# Reading the interface of a minibinder for AmpD

The target is AmpD, a bacterial 1,6-anhydro-N-acetylmuramyl-L-alanine amidase involved in cell wall recycling. The site is made mostly of loops, with charged side chains around an exposed tryptophan and leucine. Every structure and binding outcome here comes from computational prediction, and none from experiment.

Target sequence: MSLSGGGWLPEARKLPSPNCDRRPPDTTIDLLVIHNISLPPGEFGGPWIDDLFLNRLDPAIDPYFREVAVLRVSAHLLIRRDGELIQYVDLNHRAWHAGASSYAGRRACNDFSIGVELEGTDEAPYTERQYCGLVHVTRTLQRLFPAITAERIVGHSDIAPGRKTDPGLAFDWTGFRRRLAT

Starting binder, 66 residues: MSSRERRKARLRAIKRAILSELHEILEEIMSIVLKASGKNPILDDILDSLQNEIMSIFRELIDRVE

Here is the predicted structure of the unmutated complex.
């Protein structure tokens, strides 16, 4: 795989997004941010998340797409409802998964973080396959980036409180952290 | 560390500082717009997206400075 070498996970389906750039020089990657996404909102399984991150979302398909097709956004990784792992951005590059953000006194979290999207909503339970996939990929990320310690695995709502709500109350943080610890 | 390596290190530090200041300015503008508009999740997303694009452009331009 021409994209392998620490930046691209061998187990992921790879769909390189143009919505990325270089991280600032000498940046230590030390934060993992968990998001959710569904397109159309509350619906799962379509190709629309890929289309959004690849700048090919057709605004004519759904009224919501007219509003968001102009966005230039991405995440490093997506875990779909069935546990499929997709990678859109080289882990050593900056994905555009957050906006105004701060964690532990440091702003601009895109600069030093990995963004993982869970196909889901704030209210619907995530699947067992998603939890298994997230645990597996998180352990891999911690091995690749050992500065991502347990307290540096957070939700979008933690880095943008009051603005963002994902991964929502449906995300079982206690169970997830317990699985990581075993 | 050679004189040339020290100069390159200083230049990188200046570039990082400029980008940091620009980022803070954009966040302040975005905050004012969102406050004036009330809660608007789509506008919030649009401003986040615009901030990332603008910062990417400035990084590219600043990287070309010697």

Each mutant is built from the best design so far and compared with it. Substitutions carry forward only where stated.

## D48W and S49Y

In binder helix 2, Asp48 forms salt bridges with target Arg163 and Lys164, while Ser49 touches target Leu71 and hydrogen-bonds to the Arg72 backbone. How would you characterise the predicted outcome of D48W with S49Y?

Greatly impaired binding. No reliable bound arrangement emerges, perhaps because two bulky rings cannot replace small, closely fitted polar groups.

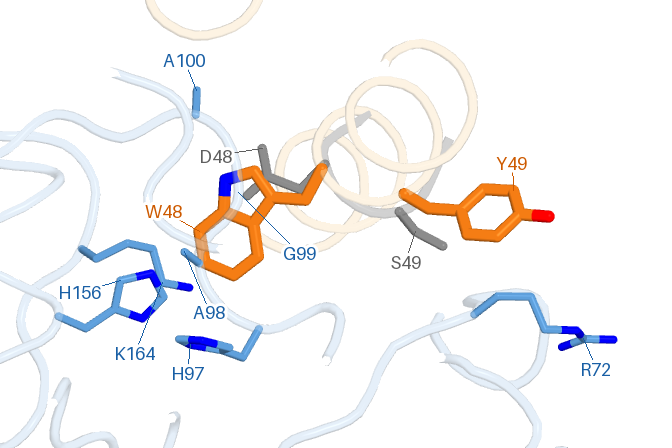
D48W and S49Y near target Arg72, Gly99 and Lys164, with old side chains gray, new ones orange and target residues blue. Dashes in these pictures mark polar contacts in a single prediction; some don't hold up in repeat predictions, and the text doesn't count them.

## R59Y and D63N

Binder Arg59 pairs with target Asp21 but lies near the target's like-charged Arg94, and binder Asp63 pairs with target Arg22. Is any binding penalty predicted from these helix 2 substitutions?

None, and no bonus either. Tyr59 rests against target Pro24 and Arg94 and hydrogen-bonds to Asp111, while Asn63 loses the salt bridge. Gain and loss may cancel.

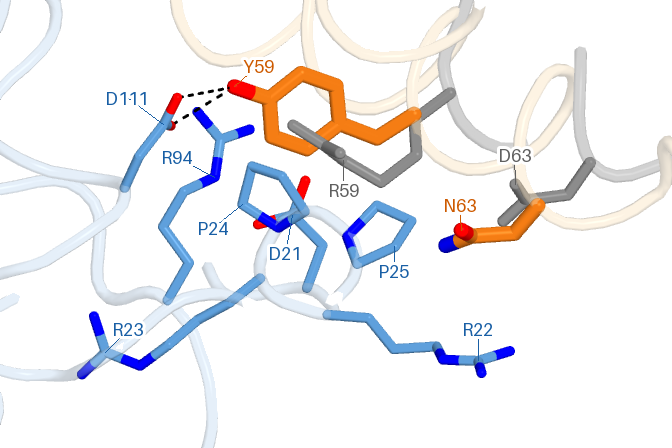
R59Y and D63N beside target Asp21, Arg22, Arg94 and Asp111.

## E27V, N52S and D63E

Binder Glu27, in helix 1, pairs with target Arg107, as binder Asp63 does with target Arg22. Asn52, in binder helix 2, contacts target Trp96, Ala98 and Asn110. Is this mutant's predicted binding better, worse or the same?

Far worse. With no dependable model of the complex, contacts cannot show which substitution is responsible.

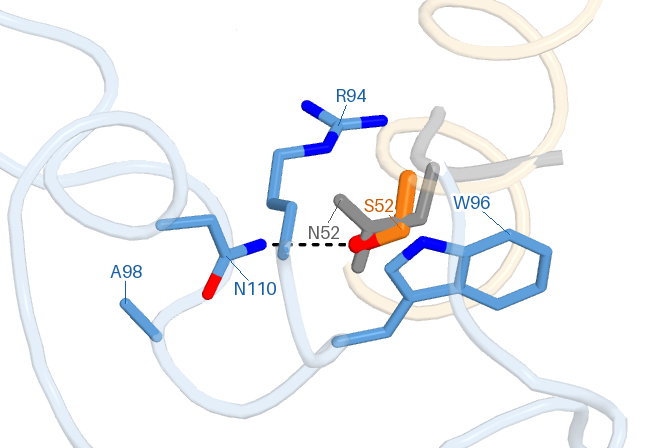
N52S among target Trp96, Ala98 and Asn110.

## K39F and R59Y

Lys39, in the binder's loop, only grazes target Gly162, and binder Arg59 sits by target Asp21 and Arg94. How should this mutant rank against the best design so far in predicted binding?

Above it, and both substitutions carry forward. Tyr59 again meets target Pro24, Arg94 and Asp111, while Phe39 finds no lasting partner. Relief of charge repulsion may help, though neither substitution is tested alone.

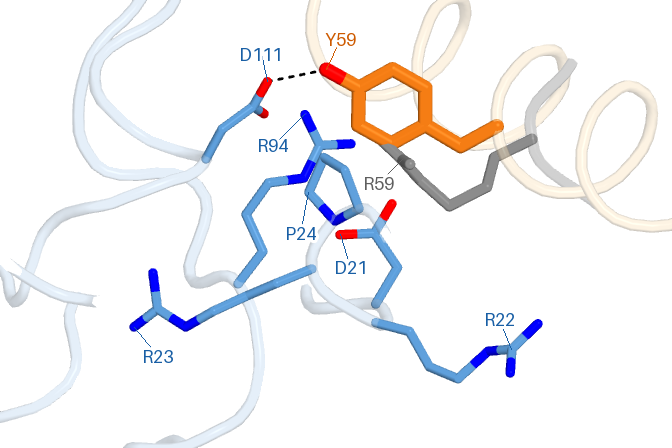
R59Y beside target Pro24, Arg94 and Asp111.

## N52V and S56N

Along binder helix 2, Asn52 lies against target Trp96 and hydrogen-bonds to Asn110, while Ser56 hydrogen-bonds to target Asp21. What binding outcome would you expect?

Severely impaired binding is predicted, with no convincing placement of the binder. Valine's side chain cannot hydrogen-bond, and asparagine may be too long for position 56.

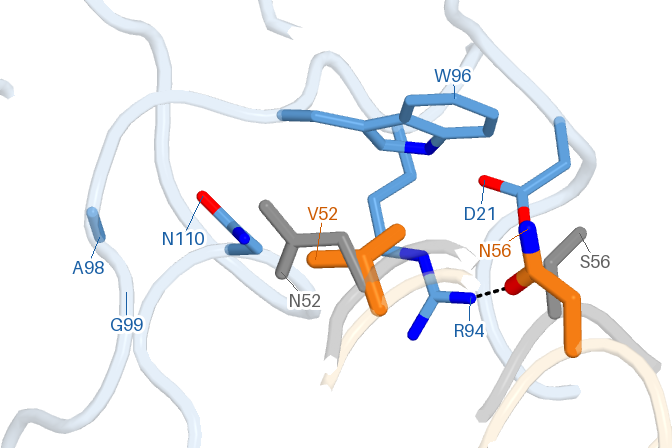
N52V and S56N with target Asp21, Trp96 and Asn110.

## E53D and D63N

Glu53, in binder helix 2, lies against target Arg72 and Trp96, and binder Asp63 pairs with target Arg22. Do these substitutions carry a predicted binding penalty?

Yes, a large one. Asp53 forms a salt bridge with target Arg72 but leaves Trp96, and Asn63 gives up its ion pair. Since D63N is tolerated in an earlier mutant, the shortening at 53 is the likelier cause.

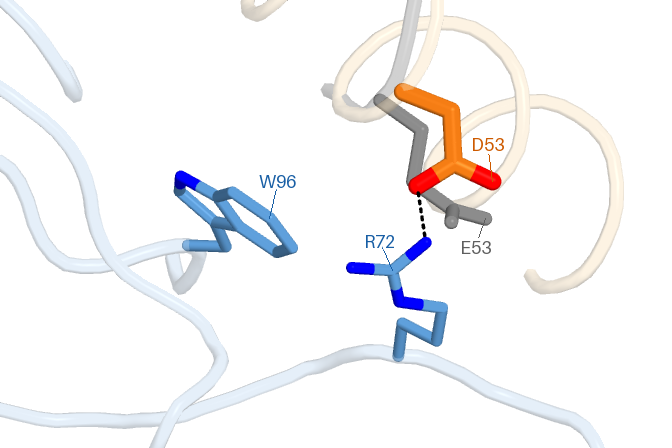
E53D beside target Arg72 and Trp96.

## S49V and D63W

Binder Ser49 hydrogen-bonds to the target's Arg72 backbone, and binder Asp63 pairs with target Arg22. Is the mutant expected to bind better, worse or the same?

Much worse. The model finds no trustworthy complex. Both substitutions remove polar groups that hold the target, so either could be responsible.

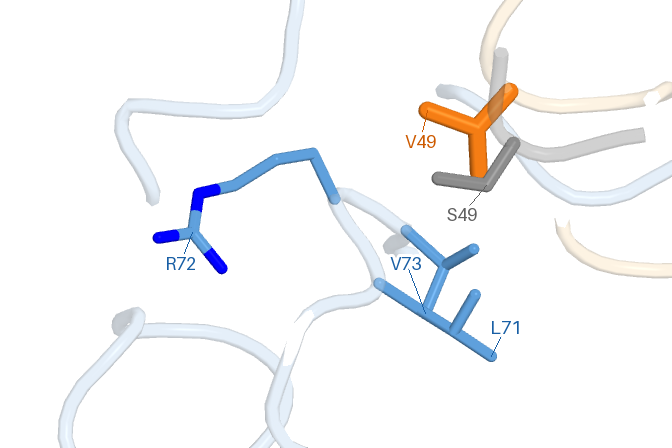
S49V next to target Leu71, Arg72 and Val73.

## E27A and N52L

Binder Glu27 contacts target Ala100 and Arg107, while binder Asn52 contacts target Trp96 and Asn110. Where should this mutant rank in predicted binding?

Far below the best design so far, without a well-defined docking position. As with valine, losing the polar side chain at 52 is a plausible cause, though E27A may contribute.

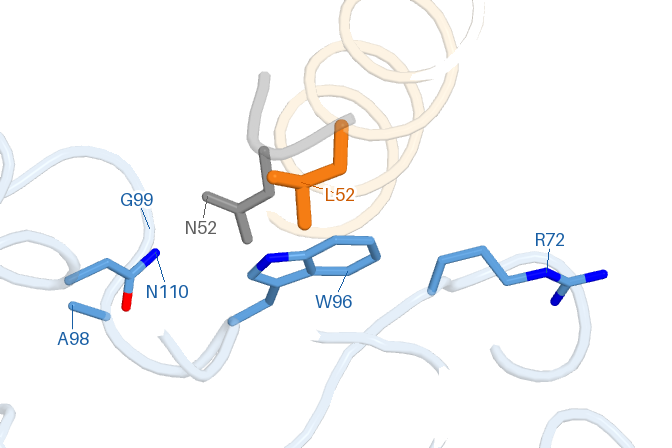
N52L among target Trp96, Ala98 and Asn110.

## E53Q and Y59Q

Binder Glu53 leans on target Arg72 and Trp96, and binder Tyr59 on target Pro24, Arg94 and Asp111. How would you describe the computed outcome of placing glutamine at both positions?

Improved binding, and both are kept. Gln53 preserves glutamate's reach and packing, while Gln59 hydrogen-bonds to target Arg94 and the Arg22 backbone. Those bonds may help, but so may neutralising position 53.

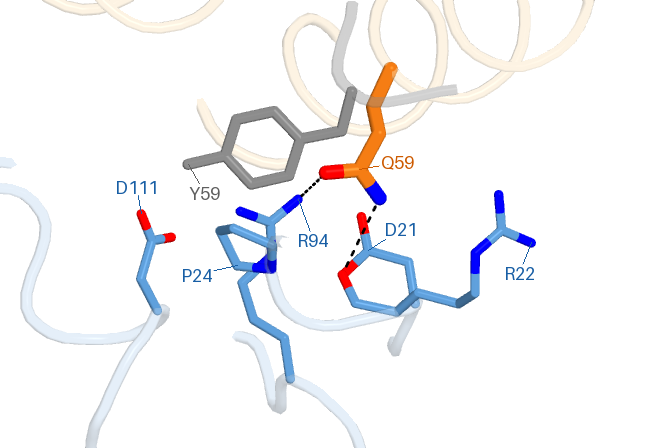
Y59Q beside target Arg22, Arg94 and Asp111.

## E24K, D45N and E60D

Glu24, in binder helix 1, pairs with target Arg107. In helix 2, Asp45 pairs with target Lys164, and Glu60 merely brushes target Arg22. Is there any predicted cost to binding?

No real cost, and no gain. Lys24 still touches target Arg107, Asn45 hydrogen-bonds to target Lys164, and Asp60 stays peripheral. The lost salt bridges appear dispensable.

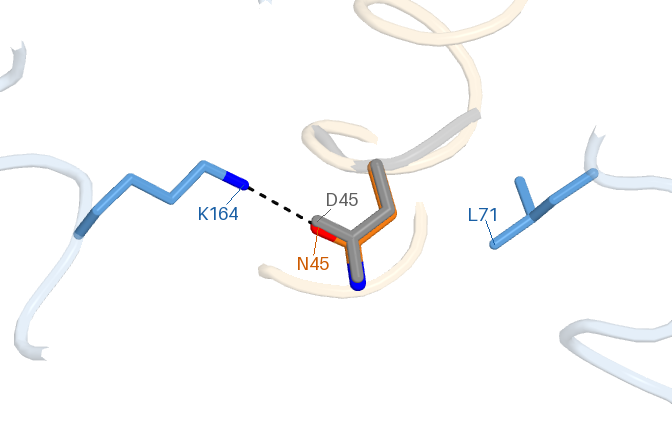
D45N with target Leu71 and Lys164.

## H23D, E27V and N52S

In binder helix 1, His23 touches target Ala108 and Glu27 touches target Ala100. Binder Asn52 contacts target Trp96, Ala98 and Asn110. Is modelled binding better, worse or the same after these substitutions?

Better, and all three carry forward. Asp23 forms a salt bridge with target Arg107, which also gains hydrogen bonds from binder Ser20. Ser52 retains target Trp96 and Asn110, and binder Met30 settles onto target Ala100 as Val27 nearly leaves it.

E27V and N52S fare badly alongside D63E in an earlier design, so context matters. Here the new network around target Arg107 may make the difference.

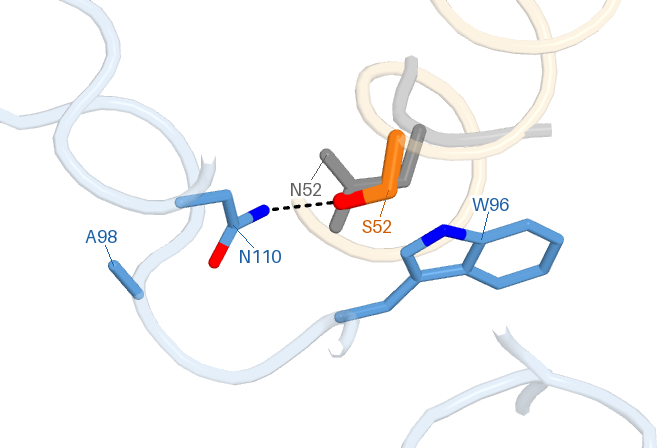
N52S beside target Trp96, Ala98 and Asn110.

## S52N and Q59R

Binder Ser52 hydrogen-bonds to target Asn110, and binder Gln59 to target Arg94 and the Arg22 backbone. Where does predicted binding rank with both starting residues restored?

Far below the best design so far. Asn52 adds hydrogen bonds, and Arg59 pairs with target Asp21 and Asp111. However, Arg59 also returns positive charge to the neighbourhood of target Arg94, which may outweigh those gains.

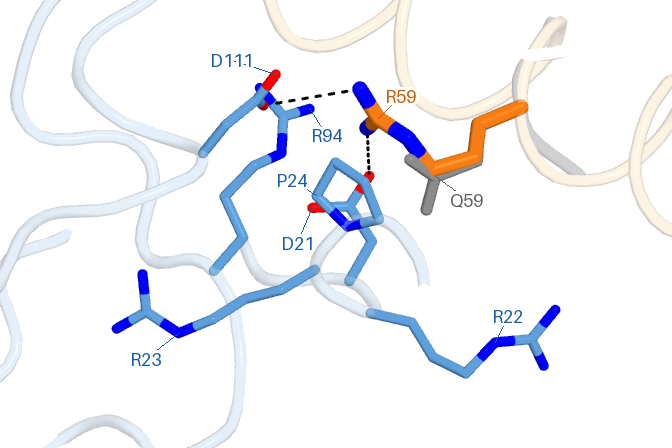
Q59R among target Asp21, Arg94 and Asp111.

## S20A and I46K

Ser20, in binder helix 1, hydrogen-bonds to target Arg107, and Ile46, in helix 2, rests on target Leu71. What is the predicted outcome of S20A with I46K?

Essentially unchanged binding. Ala20 loses its hold, while Lys46 keeps target Leu71 and adds a salt bridge to Glu67, possibly compensating.

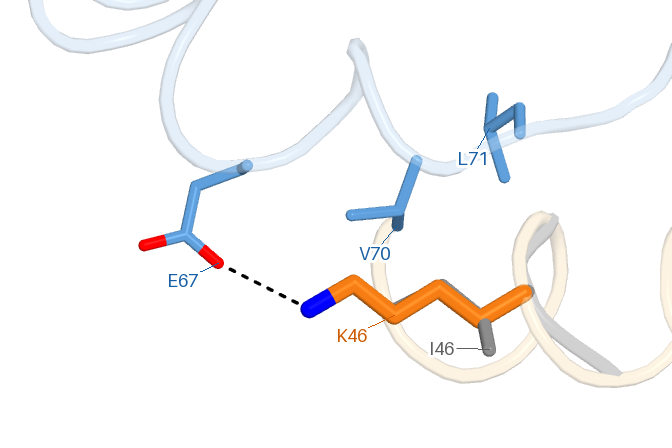
I46K near target Glu67, Val70 and Leu71.

## R12K and D45M

Arg12, in binder helix 1, pairs with target Asp26. Binder Asp45 touches target Leu71 and pairs with Lys164. Is any binding penalty expected?

None is predicted, nor any benefit. Lys12 preserves its salt bridge, and Met45 keeps only the contact with target Leu71, again suggesting that position 45 needs no charge.

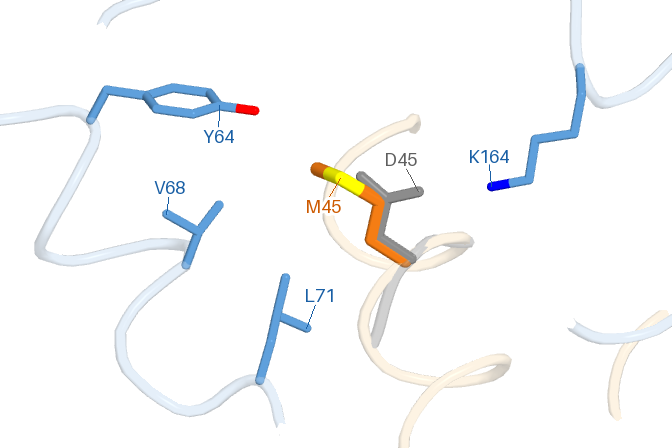
D45M beside target Tyr64, Leu71 and Lys164.

## S20I, D23F and S49D

Binder Ser20 and Asp23 hold target Arg107, while binder Ser49 bonds to the target's Arg72 backbone. Does this mutant come out better, worse or the same in predicted binding?

Far worse, with no credible bound structure. Hydrophobic side chains probably dismantle the polar network at target Arg107, and aspartate may fit poorly in serine's place.

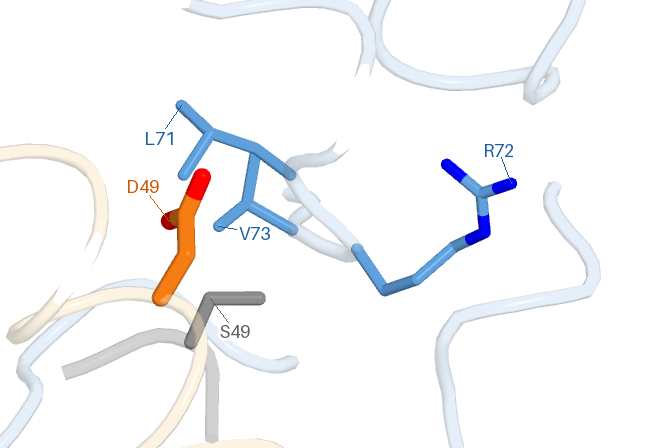
S49D, overlaid on the earlier design's pose, with target Leu71, Arg72 and Val73.

## M30I and Q59I

Met30, in binder helix 1, rests on target Ala100, and binder Gln59 hydrogen-bonds to target Arg22 and Arg94. How should this mutant rank in computed binding?

Far below the best design so far. Ile30 scarcely reaches target Ala100, and Ile59 touches target Pro24 and Arg94 without hydrogen bonds. Either loss could explain the drop.

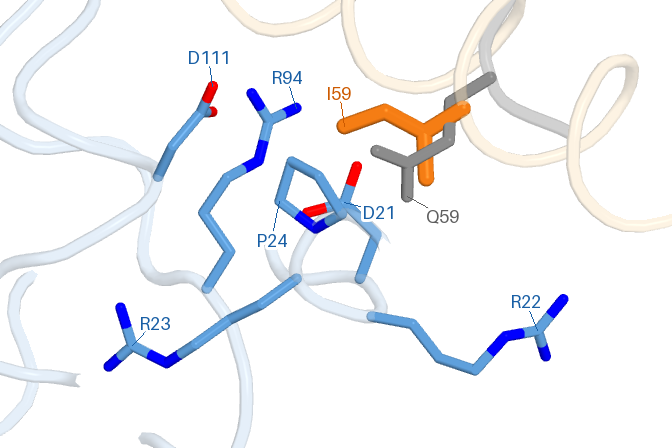
Q59I beside target Arg22, Pro24 and Arg94.

## V33I and Q59R

Val33, in binder helix 1, has no persistent target contact, whereas binder Gln59 bonds to target Arg22 and Arg94. How would you characterise this mutant's predicted binding?

Impaired. Ile33 also stays off the target, while Arg59 pairs with target Asp21 and Asp111 close to Arg94. Repulsion and the loss of glutamine's hydrogen bonds are again plausible causes.

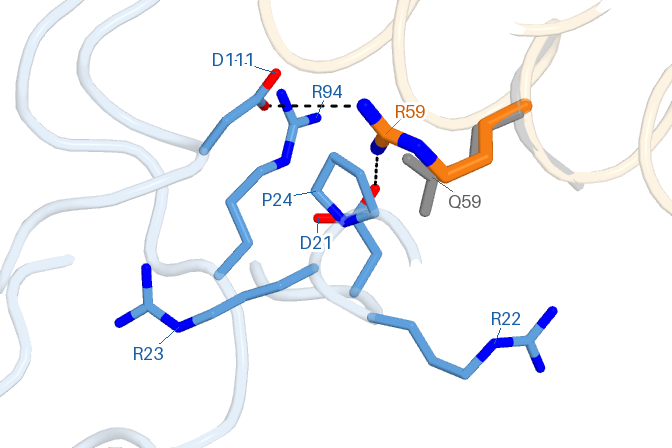
Q59R with target Asp21, Pro24, Arg94 and Asp111.

## What AmpD asks of a binder

The best design overall carries H23D, E27V, K39F, N52S, E53Q and R59Q. It has a confidently modelled interface and is predicted to bind far better than the start.

Final sequence: MSSRERRKARLRAIKRAILSELDEILVEIMSIVLKASGFNPILDDILDSLQSQIMSIFQELIDRVE

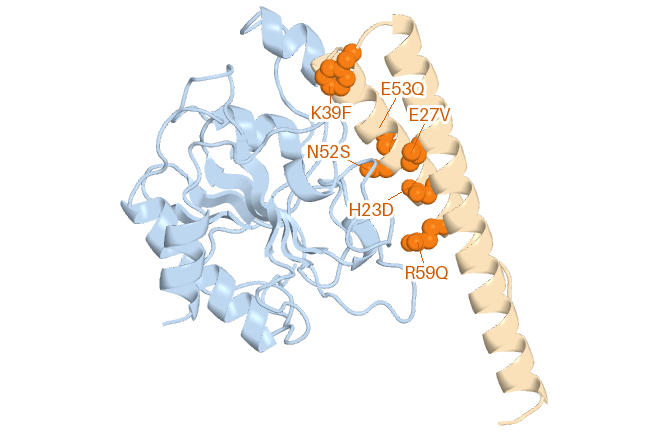
The whole final complex, with the target pale blue, the binder pale orange and side chains that differ from the start as orange spheres.

Binder helix 2 carries most of the interface. The predictions favor designs with acids at 44 and 48 facing target Arg163 and Lys164, serine at 49 against the target's Arg72 backbone, and a small polar residue at 52 by target Trp96 and Asn110. They also favor enough length at 53 to reach target Trp96, serine at 56 by target Asp21, and neutral, hydrogen-bonding glutamine at 59 beside target Arg94. Binder Ile42 covers target Tyr64, and binder Asp63 pairs with target Arg22.

Elsewhere, the favored design sets Asp23 against target Arg107, Met30 on target Ala100 and Phe39 on target Arg163. Binder positions 45 and 46 appear tolerant while contact with target Leu71 survives.

The predictions disfavor larger residues at binder positions 48 and 49, hydrophobic ones at 52, a shortened side chain at 53, and arginine or isoleucine at 59. Because the substitutions come in groups, each of these preferences remains an inference.